Interviewer: What chemical problem does this site pose for a binder?

Designer: The target is 5-formyltetrahydrofolate cyclo-ligase from Bacillaceae. The site mixes prolines, valines and tyrosines with charged side chains and exposed backbone, so a nanobody has to cover greasy patches while satisfying the polar groups between them. Every structure and binding outcome here is computed, not measured.

Interviewer: The target sequence is: MEGYNIIWRCAFVKKELRKKGLDILKSLVGEERNKISTEIEKSLYQTELWKKSNVIGITISQAHEIDTYPVIKNAWEDGKQVAIPKCYPKQNQLVFYQFTSFDDLETVYYGLKEPIMEKTKELHRDEIDLMIVPGLLFDNRGYRIGYGGGYYDRYLVHFPNHTIALATNRQLVEEVPNDVYDIPVQHLITESGVIY

The starting nanobody is: QVQLQESGGGLVQTGGSLRLSCKASGRISDLLTLAWSRQAPGKQREFVASIHAKDGSTYYSGSVKGRFTVSRDNAKETVYLQMNDLKPEDSAVYYCAARDPRPSITPGGLYDYWGRGTQVTVSS

Here is the predicted structure of the unmutated complex.
């Protein structure tokens, strides 16, 4: 009874936090979103982690998310490889695929962009030097509220390299509920610069 | 604070086998992930294999997959690395490492605890 009540309350709190995070992102429109994304990019490209990384794992952003398209283009122009995830819900896992052009992508559910298998190559965890980890809310310990599937926590438990999250200051909260198996990100960059 | 101590290194011929052990000073079930890394002279440390402390899931680098097996014995607080079909390029100091489920600030590092390492030398 006690353990059941704690689990139910934690799931409910995370659901409300996900809604809060989604509402924050949806409120970022036009020039404000572009300004925030530009400041995040400037700070990211100046880090030693970015400069030394040759293989970047990153998501294709949707309309309301912090824009990752310029980051991907910058990585390619700098000679880096870029890998993006495909979700496999039946196996509860993410698999990352290197792609070299936005023409290597297809649109699936809810406008999500995923790699076209014939045009892309699987990259394993240890081949990715730096993972750009998505999230809806973050705290100063590196914990995040994700989209609810737990895919990044399962991926990151065996990920042997560095992680950075990109977010707006509005996505920072005092504390994210977590259990002992949630994987925090190492670094966070906002429009204010490198936060941690 | 957890201390990690590797043992089982040594000299072995190409094609041979060796089993490394990593003894933890505390309960390995209280950790998040245990891993093996290695470093050859003049090279950067590289990931070898990892095991999730609670569910036992494993992951291997491409260079060792199919030849190495990571496992654990919770009763002995020990993680093992079984290395089969050894090659000269496997020669390195092998380190045991672990991630604490609690967050910590570790500049440039992923794992919170590291052993001193054990030498593995594979001869032709």
């Amino acid at each position: 009874m006690e353990g059941y009540n704690i689990i139910w309350r934690c799931a409910f709190v995370k659901k409300e936090l996900r809604k809060k995070g989604l509402d924050i992102l949806k409120s970022l429109v036009g020039e404000e979103r572009n300004k925030i994304s530009t400041e995040i990019e400037k700070s990211l490209y100046q880090t030693e982690l970015w400069k030394k990384s040759n293989v970047i794992g990153i998501t294709i952003s949707q309309a309301h998310e912090i824009d990752t398209y310029p980051v991907i283009k910058n990585a390619w122009e700098d000679g880096k490889q870029v890998a993006i995830p495909k979700c496999y819900p039946k196996q509860n896992q993410l698999v990352f695929y290197q792609f070299t052009s936005f023409d290597d992508l297809e649109t699936v559910y809810y406008g999500l962009k995923e790699p076209i298998m014939e045009k892309t190559k699987e990259l394993h965890r240890d081949e990715i030097d730096l993972m750009i980890v998505p999230g809806l809310l973050f705290d100063n310990r590196g914990y995040r509220i994700g989209y609810g599937g737990g895919y990044y926590d399962r991926y990151l438990v065996h990920f042997p390299n560095h992680t950075i999250a990109l977010a707006t200051n509005r996505q920072l909260v005092e504390e994210v509920p977590n259990d002992v198996y949630d994987i925090p990100v190492q670094h966070l960059i906002t429009e204010s610069g490198v936060i941690y | 604070q957890v201390q990690l101590q590797e043992s089982g290194g040594g000299l072995v011929q190409t094609g041979g086998s060796l089993r490394l052990s990593c003894k933890a000073s505390g309960r390995i079930s209280d950790l998040l992930t245990l891993a093996w890394s290695r470093q050859a002279p003049g090279k950067q440390r590289e990931f070898v294999a990892s095991i999730h402390a609670k569910d036992g899931s494993t992951y291997y680098s491409g260079s060792v997959k199919g030849r190495f097996t990571v496992s654990r014995d919770n009763a002995k607080e020990t993680v093992y690395l079984q290395m089969n079909d050894l090659k000269p390029e496997d020669s390195a100091v092998y380190y045991c490492a672990a991630r604490d489920p609690r967050p910590s600030i570790t500049p440039g590092g992923l794992y919170d605890y590291w052993g001193r390492g054990t030498q593995v030398t594979v001869s032709s």

Numbering runs sequentially along each chain, without an antibody scheme. What does Leu110→Pro in the binder's CDR3 do?

Designer: It is predicted to improve binding greatly and becomes the running best. Leucine rests against target Pro160. Proline keeps that contact and adds target Asn161, while neighbouring binder Tyr111 also settles against Pro160. Proline's ring restricts the backbone, which may hold the loop in a shape that suits this surface.

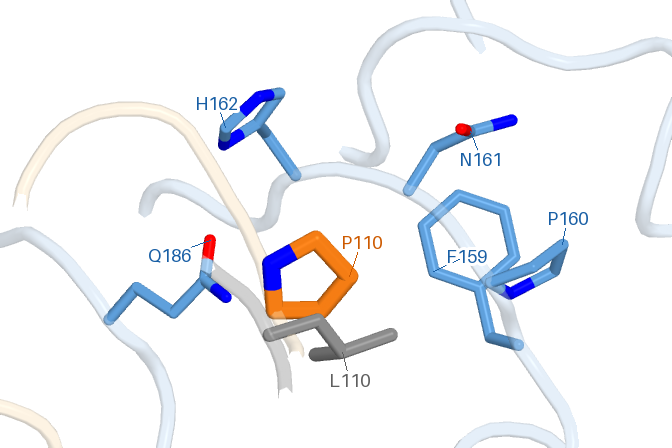
Leu110→Pro is shown near target Pro160 and Asn161, with the old side chain gray, the new one orange and target residues blue. Here and below, any dashes link polar atoms that lie close in one sampled model; the discussion ignores those that don't recur across predictions.

Interviewer: What about Ser50→His in CDR2?

Designer: That variant ranks far lower. Serine hydrogen-bonds to target His158, whereas histidine only leans against His158 and Pro160. Elsewhere, binder Thr33 and Gly109 lose hydrogen bonds and Tyr111 loses its contact, suggesting that the larger ring disturbs the wider fit.

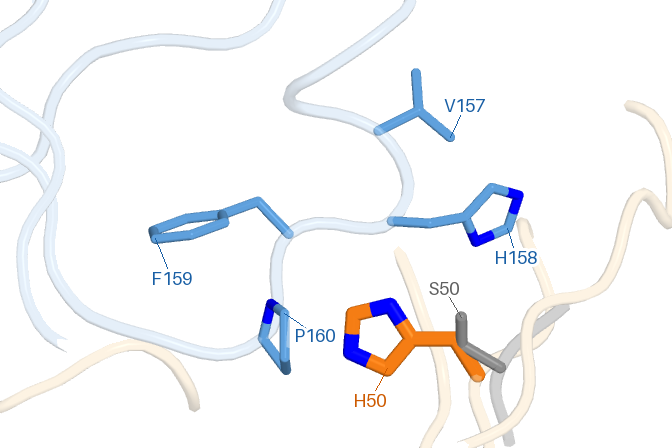
Ser50→His is shown beside target His158 and Pro160.

Interviewer: And Arg99→Glu in CDR3?

Designer: It is predicted to impair binding severely. In the running best, arginine donates a hydrogen bond to the backbone of target Pro184. Glutamate cannot do that, and it reverses the charge. The variant has no reliable placement on the target, so this explanation is an inference from the old contact.

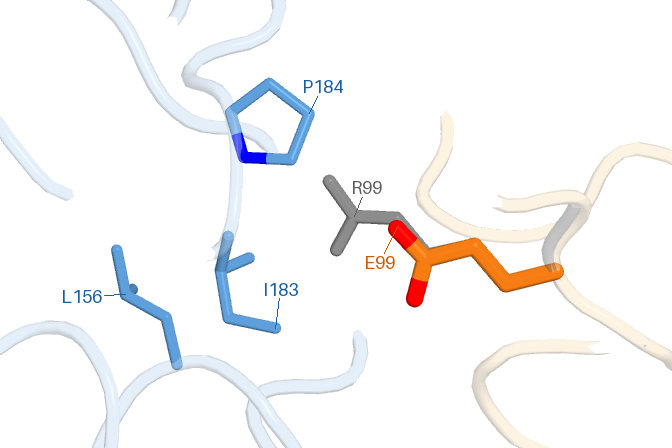
Arg99→Glu is laid onto the earlier design's pose, near target Leu156, Ile183 and Pro184.

Interviewer: How does Lys54→Ile in CDR2 fare?

Designer: The swap is predicted to be neutral and is not kept. Both side chains touch target Val180, so a stretch of hydrocarbon seems sufficient, with or without a charge.

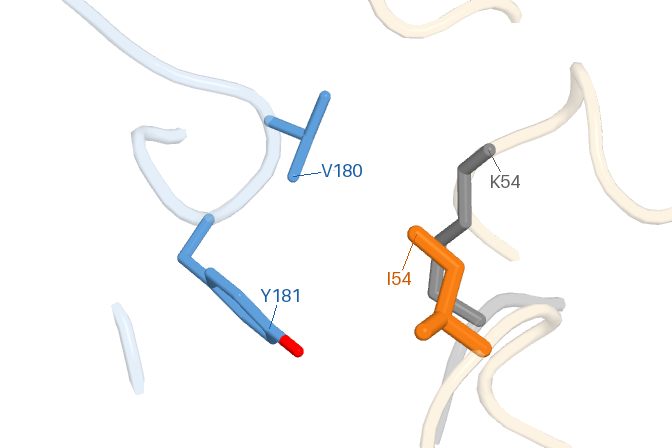
Lys54→Ile is shown with target Val180 and Tyr181.

Interviewer: Next door, what happens with Asp55→Thr?

Designer: It is predicted to bind worse. Aspartate has no lasting contact with the target, and threonine only grazes target Tyr181. The contacts don't explain the drop.

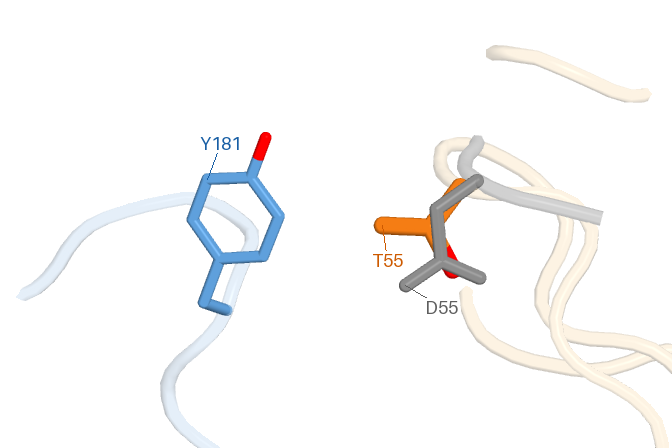
Asp55→Thr is shown near target Tyr181.

Interviewer: What does Thr33→Leu do in CDR1?

Designer: It ranks about level, so threonine stays. Its hydrogen bond to the backbone of target Val157 gives way to leucine's packing against Val157 and His158. Binder Pro101 gains contact with target Val180, but binder Lys54, Arg99 and Pro110 lose their links to Val180, Pro184 and Asn161, respectively. Gains and losses may roughly cancel.

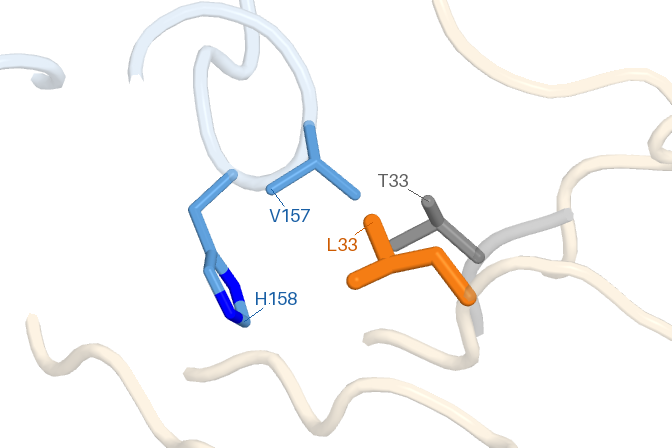
Thr33→Leu is shown beside target Val157 and His158.

Interviewer: What about Arg99→Gly?

Designer: This is predicted to diminish binding sharply. Glycine has no side chain to reach the backbone of target Pro184, and it may also loosen CDR3. The modelled complex is too uncertain to assign new contacts.

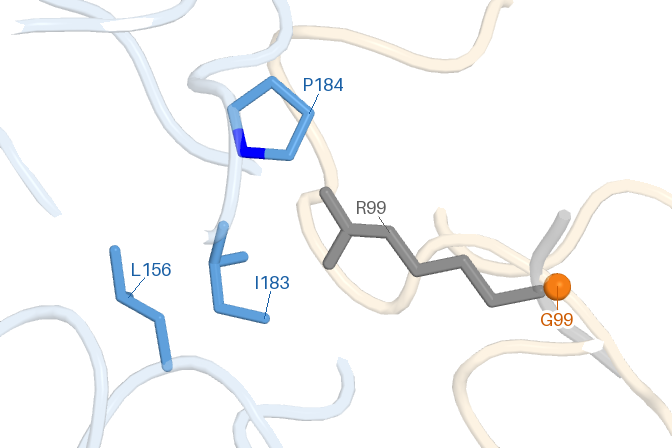
Arg99→Gly is overlaid on the earlier design's pose, beside target Ile183 and Pro184.

Interviewer: And Arg99→Ser?

Designer: It ranks lower. Serine makes no persistent target contact, so the bond to Pro184 disappears, as does the one from binder Gly109's backbone to target Gln186. Serine can donate a hydrogen bond but is probably too short to do so here.

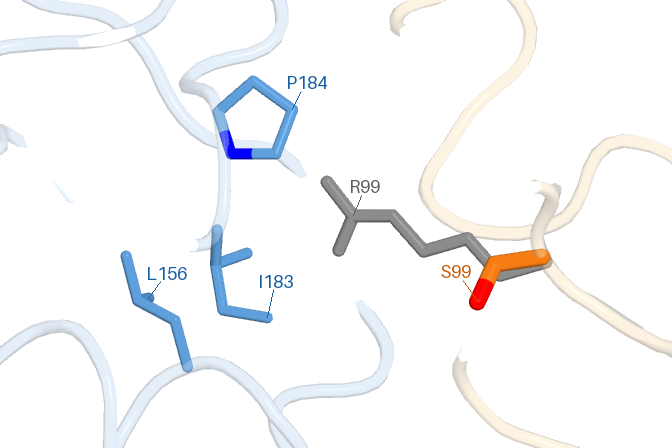
Arg99→Ser is shown with target Leu156, Ile183 and Pro184.

Interviewer: How does Tyr59→His in CDR2 compare?

Designer: It is predicted to be strongly deleterious. Tyrosine lies against target Arg125 and His158 while hydrogen-bonding to Asp126 and the backbone of Arg125. Histidine keeps the packing without those bonds, and binder Lys54 loses touch with target Val180. The shorter side chain presumably cannot reach where tyrosine's hydroxyl sits.

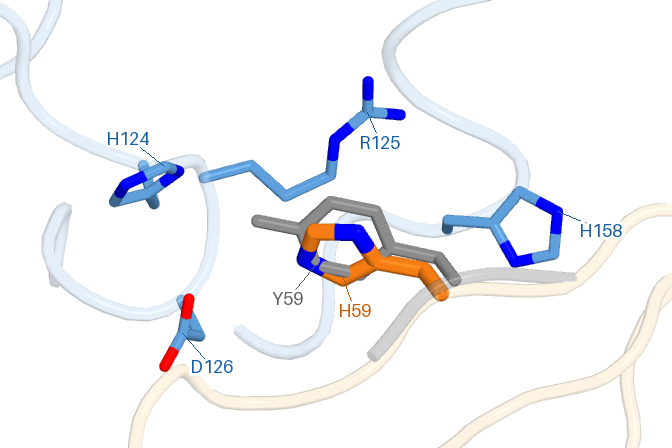
Tyr59→His is shown among target Arg125, Asp126 and His158.

Interviewer: What comes of His52→Phe in the same loop?

Designer: It is predicted to boost binding, and joins Pro110 in the running best. Either ring sits against target Val157 and Tyr181, but phenylalanine is less polar and probably suits these hydrophobic neighbours better. Binder Leu32 also gains contact with Tyr181, and binder Pro101 meets target Val180 as Lys54 leaves it.

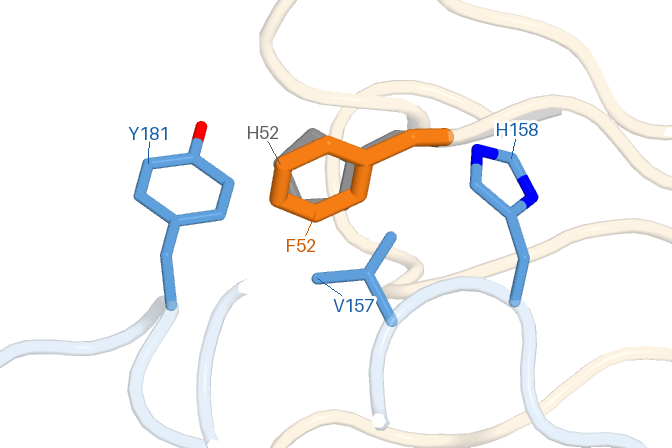
His52→Phe is shown with target Val157, His158 and Tyr181.

Interviewer: And Ser104→Thr in CDR3?

Designer: That is predicted to be neutral and is not carried forward. Neither residue engages the target consistently, so the extra methyl group likely has nothing to act on.

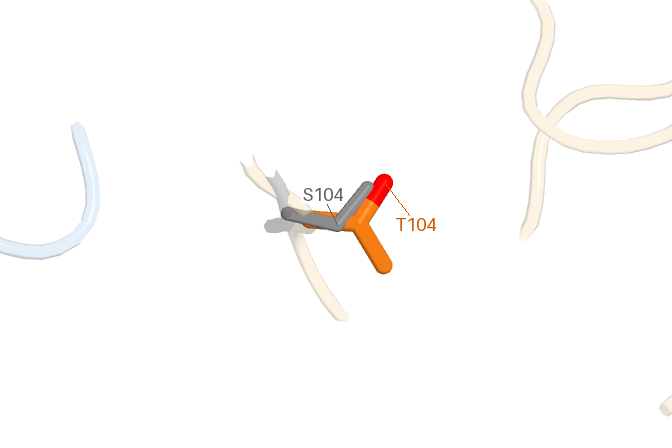
Ser104→Thr is shown with no target residue close enough to draw.

Interviewer: What does Arg99→Met do?

Designer: The variant is predicted to bind far worse, and no dependable bound arrangement emerges. Methionine is long and flexible but lacks arginine's charge and its hydrogen-bond donors for target Pro184. Length alone appears insufficient.

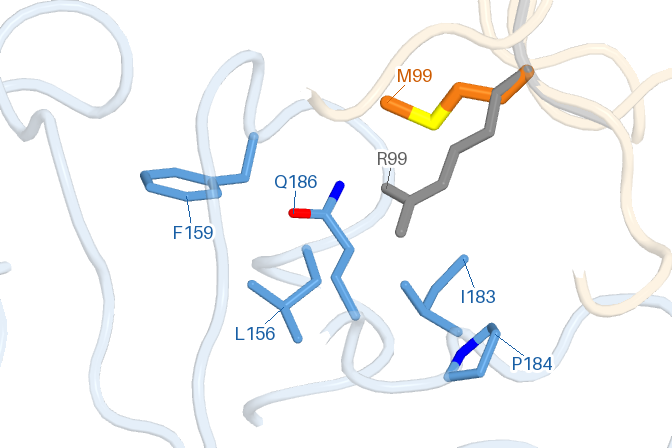
Arg99→Met is placed on the earlier design's pose, near target Ile183, Pro184 and Gln186.

Interviewer: How about Tyr111→Met in CDR3?

Designer: It ranks far lower. Tyrosine rests on target Pro160, while methionine finds no stable partner. Binder Tyr59 also loses its packing against target Asp126, and a new hydrogen bond from binder Arg99 to the backbone of target Phe159 does not compensate. Aromatic faces often pair well with proline rings, which may be what methionine lacks.

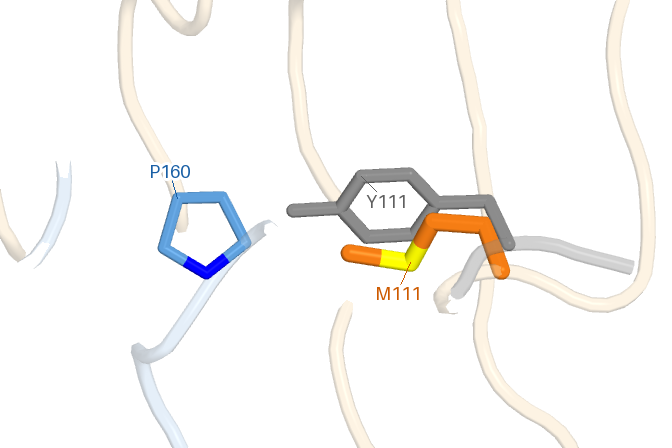
Tyr111→Met is shown beside target Pro160.

Interviewer: And Tyr111→Asn?

Designer: It is predicted to impair binding greatly. The small, polar asparagine also fails to hold target Pro160, consistent with a need for a broad ring. Binder Thr33 meanwhile trades its hydrogen bond to target Val157 for simple contact.

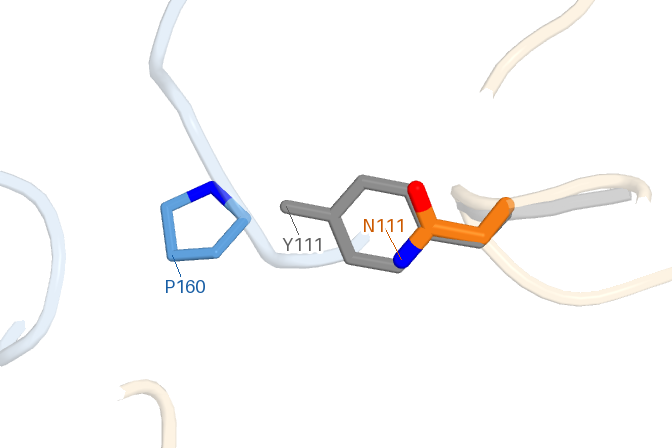
Tyr111→Asn is shown near target Pro160.

Interviewer: What happens with Pro110→Arg?

Designer: It is predicted to diminish binding steeply, so proline stays. Arginine still touches target Pro160 and Asn161 and adds a hydrogen bond to His162, though binder Tyr59 loses its packing against target Asp126. These contacts hardly explain so large a drop. As with leucine here, the missing ingredient may be proline's backbone constraint.

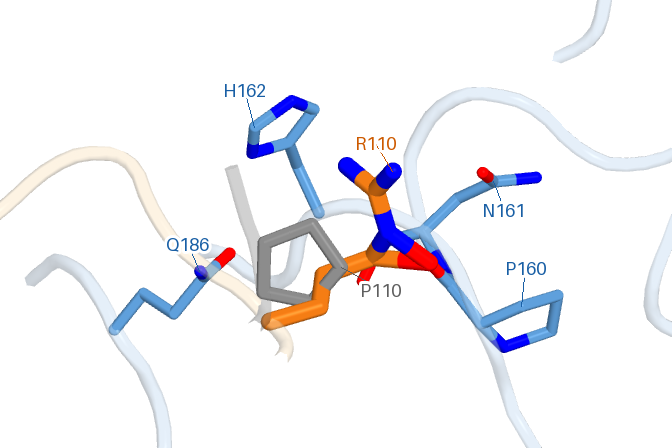
Pro110→Arg is shown with target Pro160, Asn161 and His162.

Interviewer: Which design is best overall?

Designer: His52→Phe/Leu110→Pro, which is predicted to bind far better than the start and has a confidently modelled interface. Its sequence is: QVQLQESGGGLVQTGGSLRLSCKASGRISDLLTLAWSRQAPGKQREFVASIFAKDGSTYYSGSVKGRFTVSRDNAKETVYLQMNDLKPEDSAVYYCAARDPRPSITPGGPYDYWGRGTQVTVSS

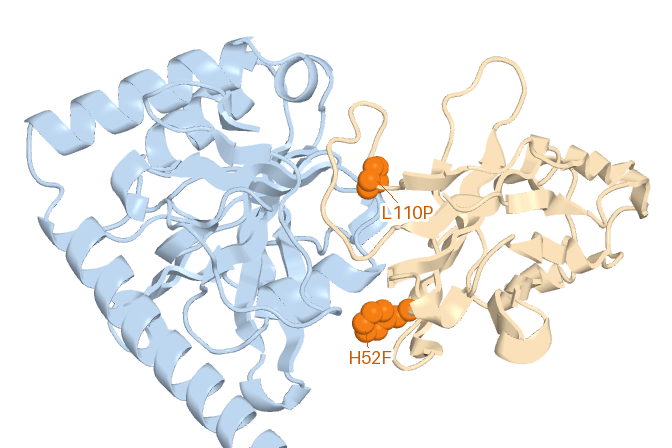
The whole final complex is shown with the target pale blue, the binder pale orange and the side chains of His52→Phe/Leu110→Pro as orange spheres.

Interviewer: So what does this target want from a binder?

Designer: The predictions favor rings against its hydrophobic patches. Around target Pro160, that means a rigid Pro110 and an aromatic Tyr111 on the binder, alongside framework Phe47. Against target Val157 and Tyr181, it means nonpolar Phe52.

They also favor hydrogen-bonding side chains of suitable reach: a small Ser50 for target His158, Tyr59 for target Arg125 and Asp126, and a long Arg99 for the backbone of target Pro184. Binder Leu32, Ser57, Pro101 and Pro103 also line the interface, though no variant tests them or Phe47. Binder positions 33, 54 and 104 each tolerate the swap tried, without predicted gain.

The predictions argue against bulk at binder position 50, threonine at 55, and giving up Tyr59, Arg99, Pro110 or Tyr111, even when the replacement brings a new hydrogen bond.